# Designing a minibinder for a SET domain protein

The binder covers a patch of strands and loops where prolines and other nonpolar residues lie among basic side chains. This surface belongs to a SET domain-containing protein from the Parcubacteria group. All structures and binding effects here come from prediction, with nothing measured.

Target sequence: MNQKKDILKKLENTYCRLKPSPLHGIGVFAIRDIPKGTNVFSDDDSETIWTDKSEIKGIDPEIQKLYDDFGIIKNNKYGCPKNFNSMTIGWYLNESKKNPNMRCNKNYDLYSIRDIKKGEELTVDYSTFSD

Starting binder sequence: MTKKEIADLFVRELERLAAAGDAYGIEKTAFEAAKAMHSDDATDDEAEMHTLFGAVSFNGFDNDFELIADGLRKLREVLAR

Backbone model:
């Protein structure tokens, strides 16, 4: 019961949600104002799995599309979730090269680099963490 | 038309929809306006308008007419530059 109470409290502090994006597909949107320097996904403990592109060559084309759409590319490898059917919201962040409002640090924390107003899409420059 | 002229037309329609209390119309119209502002070669003003129209669309979805009005005021400020 105490653990449930803590979980419900954390849910009340949620910053964002998914919606259709005018940039691309599905995006992540602020449901409240987010101050500069907020670690928006601080409770996301999902693991990234790294695989050489050769290990997935010739797989089902629909699965290949999931790697292409969601995979992080680094050192000729795909970084992917452990399960494409249980991806956390952070995997849906869209790219903005010109005017991102999020940044990925060396520890893969995603934090706001300016104040974000309710209703704004959260975006990141993919070159900060992917090739 | 220039993107500035396109944005002006969208702002006029959104103001009409806001006066009519049509949150669904605001959501859909502002979504299209945001798409129209997006490009790889967007100017700073076009990128700002993309963000503002996107927020107006979200706040139409959320029925938040105070924030819709704020977004339209900011769009007018960008257009006045």
């Amino acid at each position: 019961m105490n653990q449930k109470k803590d979980i419900l409290k954390k849910l009340e502090n949620t910053y964002c949600r998914l919606k259709p994006s005018p940039l691309h597909g599905i995006g992540v949107f602020a449901i409240r104002d987010i101050p500069k320097g907020t670690n928006v996904f601080s409770d996301d403990d999902s693991e990234t799995i790294w695989t050489d592109k050769s290990e997935i060559k010739g797989i089902d084309p629909e699965i290949q599309k999931l790697y292409d759409d969601f995979g992080i590319i680094k050192n000729n490898k795909y970084g992917c979730p452990k399960n494409f059917n249980s991806m956390t919201i952070g995997w849906y962040l869209n790219e903005s090269k010109k005017n991102p409002n999020m940044r990925c640090n060396k520890n893969y924390d995603l934090y706001s680099i300016r104040d974000i107003k309710k209703g704004e899409e959260l975006t990141v420059d993919y070159s900060t963490f992917s090739d | 038309m220039t993107k500035k002229e396109i944005a002006d037309l969208f702002v006029r329609e959104l103001e009409r929809l806001a006066a009519a209390g049509d949150a669904y119309g605001i959501e859909k119209t502002a979504f299209e306006a945001a798409k129209a502002m997006h490009s790889d070669d967007a100017t700073d003003d076009e990128a700002e308008m993309h963000t503002l129209f996107g927020a107006v669309s979200f706040n139409g979805f959320d029925n938040d007419f105070e924030l819709i009005a704020d977004g339209l005021r900011k769009l007018r400020e960008v257009l006045a530059r």

Each variant makes substitutions in the template, the best design so far, and is compared with it.

## Helices 2 and 3 across the patch

The first variant combines N59→Y, F61→Y and D62→E in helix 3. In the template, F61 rests against target R17 and K19, D62 forms a salt bridge with target K118, and N59 grazes that lysine. The variant ranks far worse. It has no reliable placement on the target, so its contacts cannot be read.

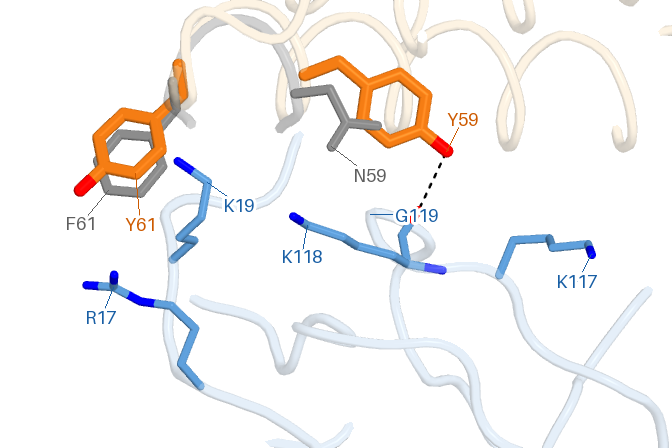
F61→Y and N59→Y near target R17, K19 and K118, with old side chains gray, new ones orange and target residues blue. Here and below, any dashes link polar atoms that lie close in one sampled model; the text follows the consensus of the predictions, so the two can differ.

Next come F31→L, A55→L and F61→D. Binder F31 lies across target P20, S21 and P22, A55 meets target G119, and F61 covers R17 and K19. Predicted binding is greatly reduced, and the binder's position becomes uncertain. Losing two aromatic rings may cost more than an acid near basic residues can repay.

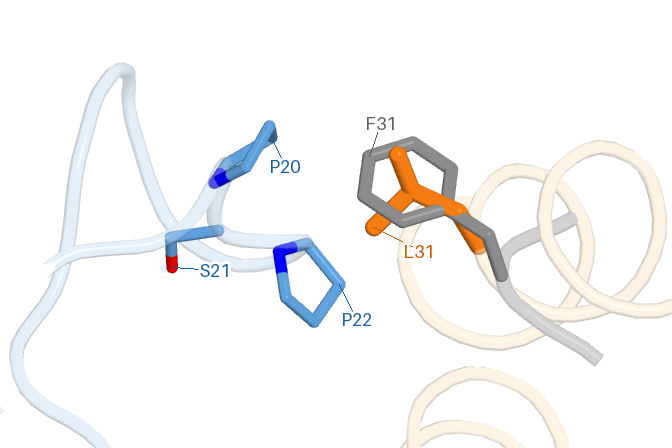
F31→L beside target P20, S21 and P22.

K35→M changes a residue lying against target P22, while A47→Q and N59→K change residues that skim target K98 and K118. The modelled interaction gets much weaker, with no dependable pose. Repulsion between the new lysine and K118 is one possible cause.

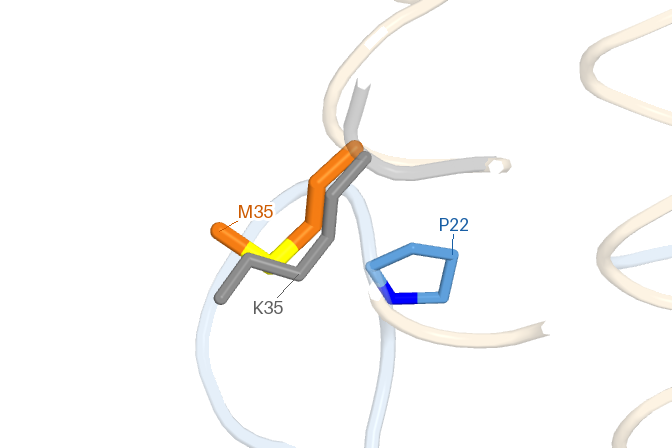
K35→M beside target P22.

F31→V, A47→L and F61→L put aliphatic side chains at target P20–P22, the edge of K98, and R17 and K19, respectively. This variant ranks far worse and finds no clear placement. Valine and leucine may be poor stand-ins for broad, flat rings.

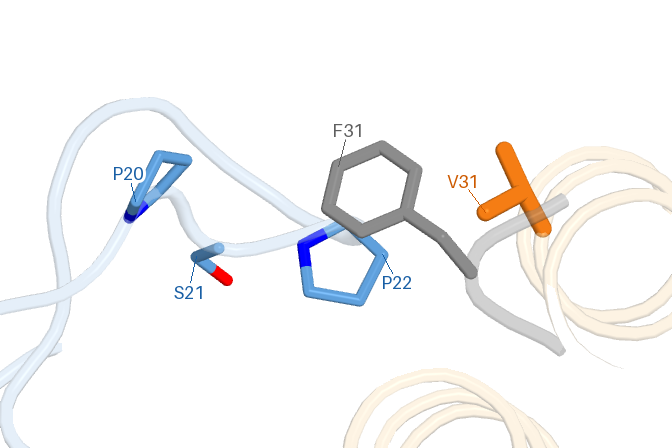
F31→V beside target P20, S21 and P22.

T43→I alters a loop residue brushing target K98, and T51→R alters one resting on target E120. Predicted binding drops sharply. Arginine could in principle pair with the glutamate, but no trustworthy complex emerges; perhaps it is too bulky here.

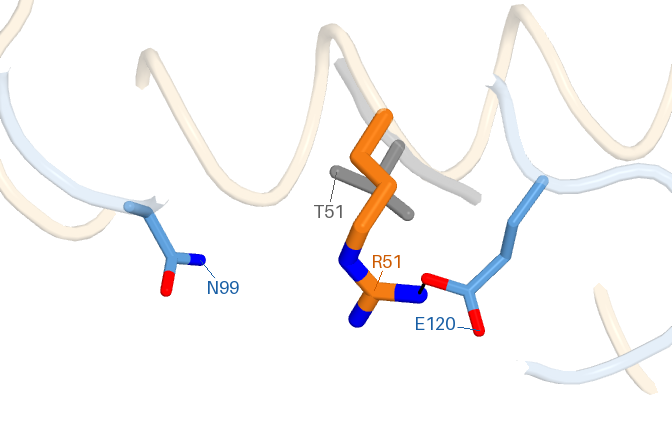
T51→R near target N99 and E120.

F31→M replaces the ring over target P20–P22, and D44→N neutralizes an acid at the fringe of target K98. The variant ranks far below the template, its pose unresolved. Either the lost ring or the lost charge could be responsible.

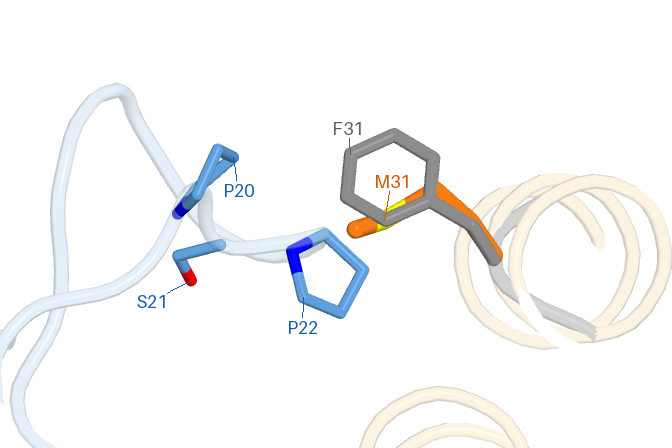
F31→M beside target P20, S21 and P22.

E27→N, D44→E and F58→L come together. E27 pairs with target K19, D44 grazes K98, and F58 nestles among target R17, K19, F29, I31, K118 and G119. The modelled interaction is much weaker, and docking is uncertain. Removing a charge partner while shrinking a central side chain plausibly undermines the fit.

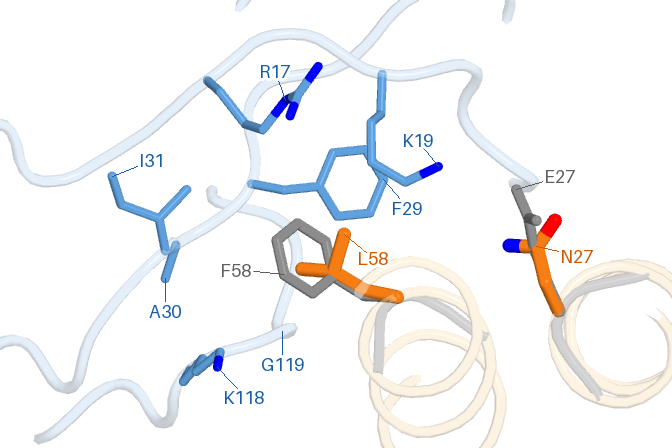
F58→L and E27→N, overlaid on the template's pose, near target K19, F29, I31 and K118.

T43→V changes the light contact with target K98, and F61→H changes the ring against target R17 and K19. Predicted binding is greatly reduced, with no settled pose. Histidine, smaller and more polar, may cover these long side chains poorly, though its effect is not isolated.

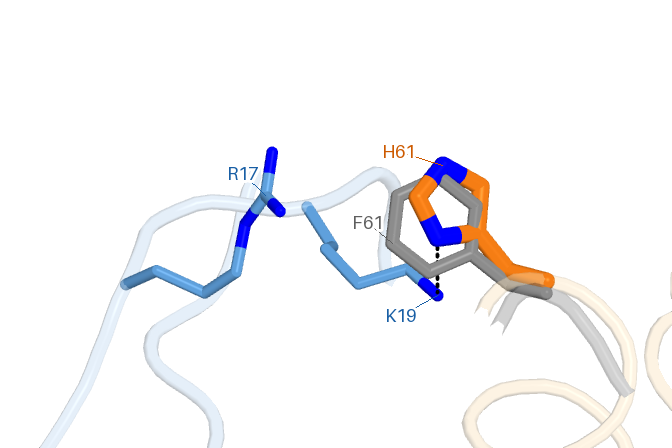
F61→H beside target R17 and K19.

## The K117–E120 loop and its neighbors

A55→M lengthens the side chain at target G119. It comes with F61→Y, at target R17 and K19, and D62→E, at the salt bridge to K118. The variant ranks far better and becomes the template. M55 reaches target K117, G119 and E120, while Y61 rests only on R17, E62 just brushes K118, and F58 loses touch with R17. Methionine probably fills space along the loop that alanine leaves open. The first variant shared the other two substitutions, which points toward M55, although that variant also carried Y59.

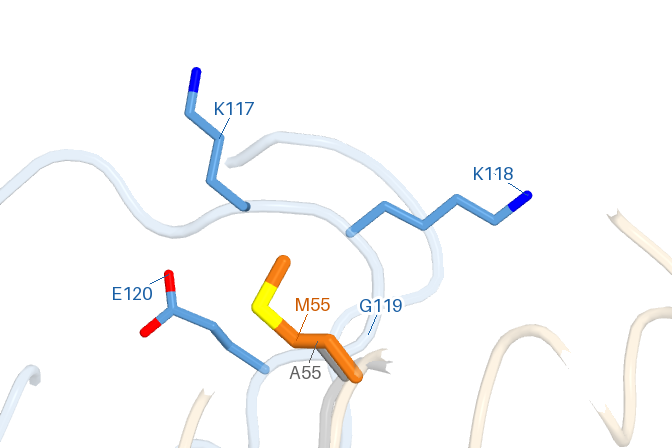
A55→M along target K117, K118, G119 and E120.

F31→Y adds a hydroxyl to the ring over target P20–P22. Alongside it, A47→T and L67→D alter marginal contacts with target N99 and K118. The modelled interaction gets much weaker. Yet Y31 keeps the ring's contacts and hydrogen-bonds to the backbone of S21, D67 pairs with K118, and T47 skims K98 and N99. These contacts do not explain the loss.

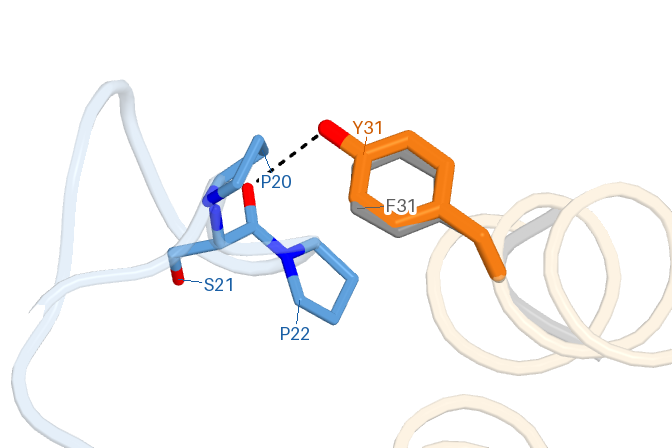
F31→Y beside target P20, S21 and P22.

N59→Y enlarges a residue grazing target K118, and K74→E reverses the charge of a helix 4 residue with no lasting target contact. Predicted binding is improved, and both substitutions are carried forward. Y59 hydrogen-bonds to the backbone of K118 and E74 pairs with target K117, although binder D64 loses its salt bridge to K118. Either new contact could help. Y59 also appeared in the first variant, so its value may depend on its neighbors, such as M55.

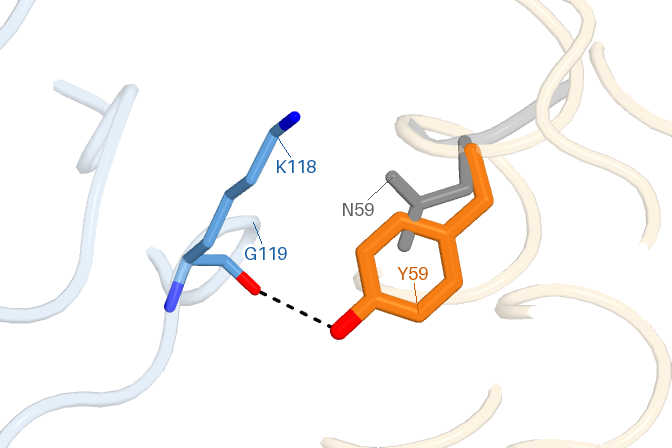
N59→Y beside target K118 and G119.

F31→I replaces the ring across target P20–P22, and M55→R replaces the methionine along target K117, G119 and E120. This variant ranks far worse. Binder I31 reaches only P22, while R55 keeps the loop contacts but brings positive charge close to K117. The E74–K117 bridge disappears, as does Y61's packing against R17 and K19. Poorer coverage and repulsion probably both contribute.

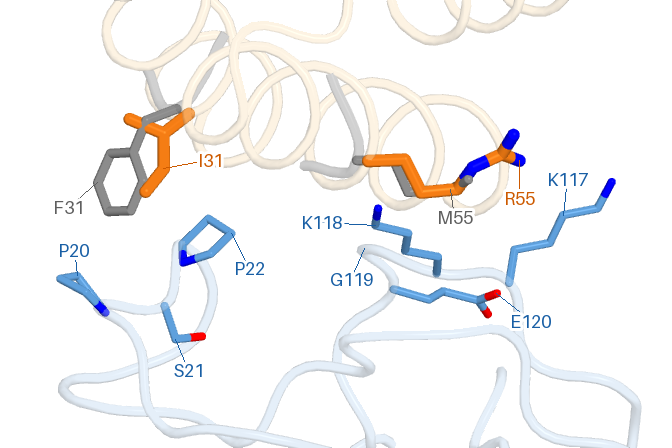
M55→R near target K117–E120 and F31→I near target P20–P22.

## The binder's periphery

L9→E, A36→E and E66→G, in helices 1, 2 and 4, change residues that make no persistent contact with the target. Predicted binding is essentially unchanged, and the template stays. The new residues also remain clear of the target, which likely explains the tolerance.

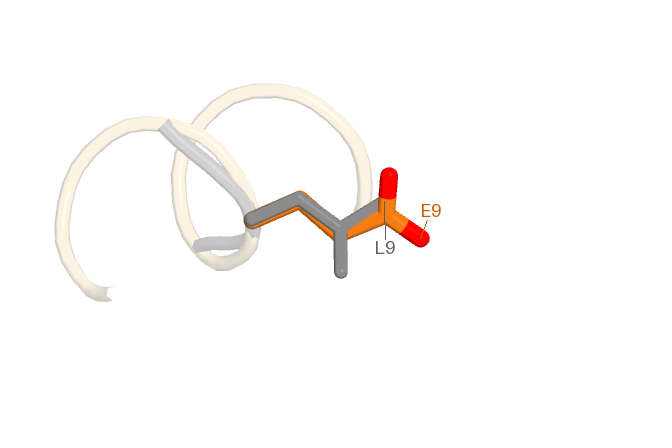
L9→E, with no target residue close enough to be drawn.

## The R17–L23 stretch

F31→D, Y61→V and L67→N are combined. In the current template, F31 covers target P20–P22 and L67 skims K118, while Y61 lies against target R17 and K19 and hydrogen-bonds to R17. The modelled interaction gets far weaker, leaving no credible pose. Aspartate likely suits the prolines poorly, and valine offers neither tyrosine's ring nor its hydroxyl.

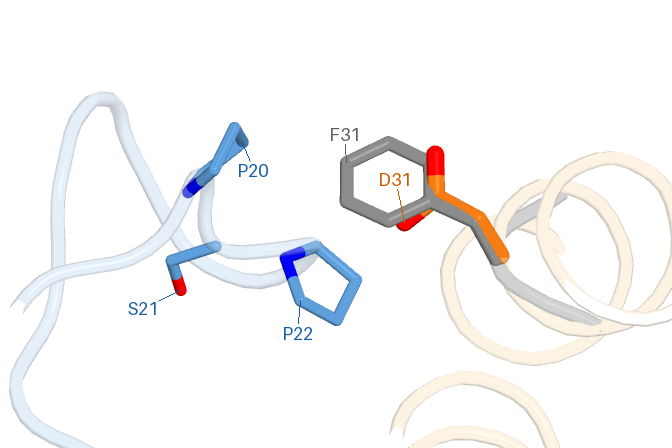
F31→D, overlaid on the template's pose, beside target P20, S21 and P22.

E27→D shortens the acid paired with target K19, and H50→K replaces a ring touching target P22 and L23. The variant ranks worse. D27 only grazes K19, and K50 keeps L23 but loses P22. Glutamate's reach and histidine's shape may both matter.

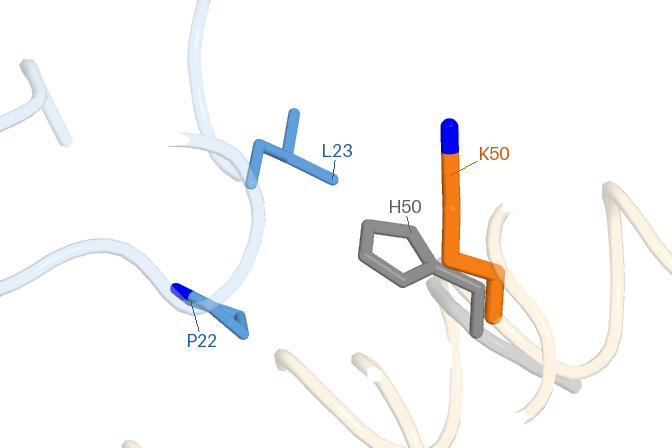
H50→K beside target P22 and L23.

F58→G, Y61→L and E62→S all shrink helix 3 side chains. F58 sits among target K19, F29, I31, K118 and G119, Y61 meets R17 and K19, and E62 forms a salt bridge with K118 in this template. Predicted binding falls steeply, and the binder cannot be placed with confidence. Much of the central contact surface is presumably gone, and glycine may also loosen the helix.

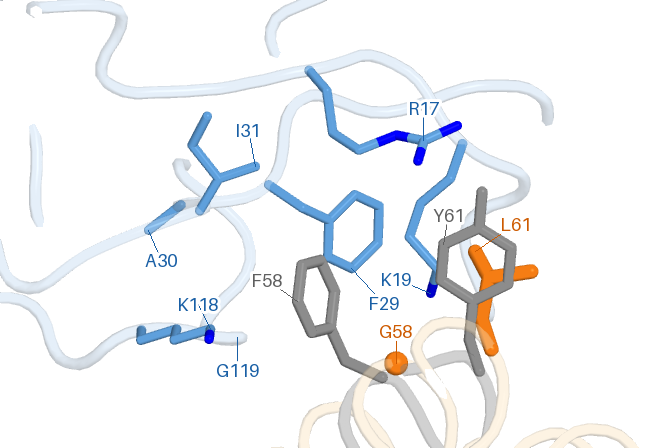
F58→G and Y61→L near target R17, K19, F29, I31 and K118.

Y61→R replaces the tyrosine at target R17 and K19, and L67→A trims a residue brushing target K118. The result ranks far worse. R61 puts positive charge beside both R17 and K19, while A67 falls out of contact. Repulsion and the lost ring are the likeliest reasons.

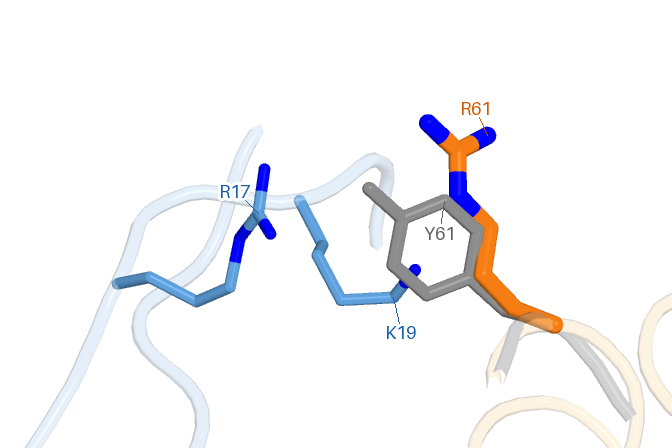
Y61→R beside target R17 and K19.

## The whole interface

The best design carries A55→M, N59→Y, F61→Y, D62→E and K74→E. It ranks far better than the start, and its interface is predicted with confidence.

Final binder sequence: MTKKEIADLFVRELERLAAAGDAYGIEKTAFEAAKAMHSDDATDDEAEMHTLFGMVSFYGYENDFELIADGLRELREVLAR

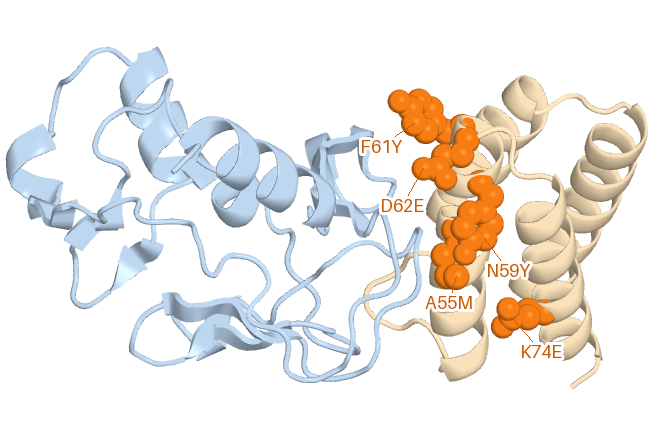
The final complex, with the target pale blue, the binder pale orange and side chains that differ from the start as orange spheres.

The predictions favor aromatic rings at three binder positions: F31 over target P20–P22, F58 against target F29 and I31, and Y61 along target R17 and K19. Binder H50 adds cover at target P22 and L23. The target's K117–E120 loop appears to suit a long, uncharged M55, with Y59 bonding to its backbone. Around these, binder acids meet target lysines: E27 with K19, D44 with K98, E62 with K118 and E74 with K117.

The predictions disfavor smaller or nonaromatic replacements for the three rings, a shorter acid at binder position 27, and added positive charge at 55, 59 or 61. Even tyrosine at 31 appears only in a variant that ranks far worse. Because every variant changes several residues at once, each of these preferences remains an inference.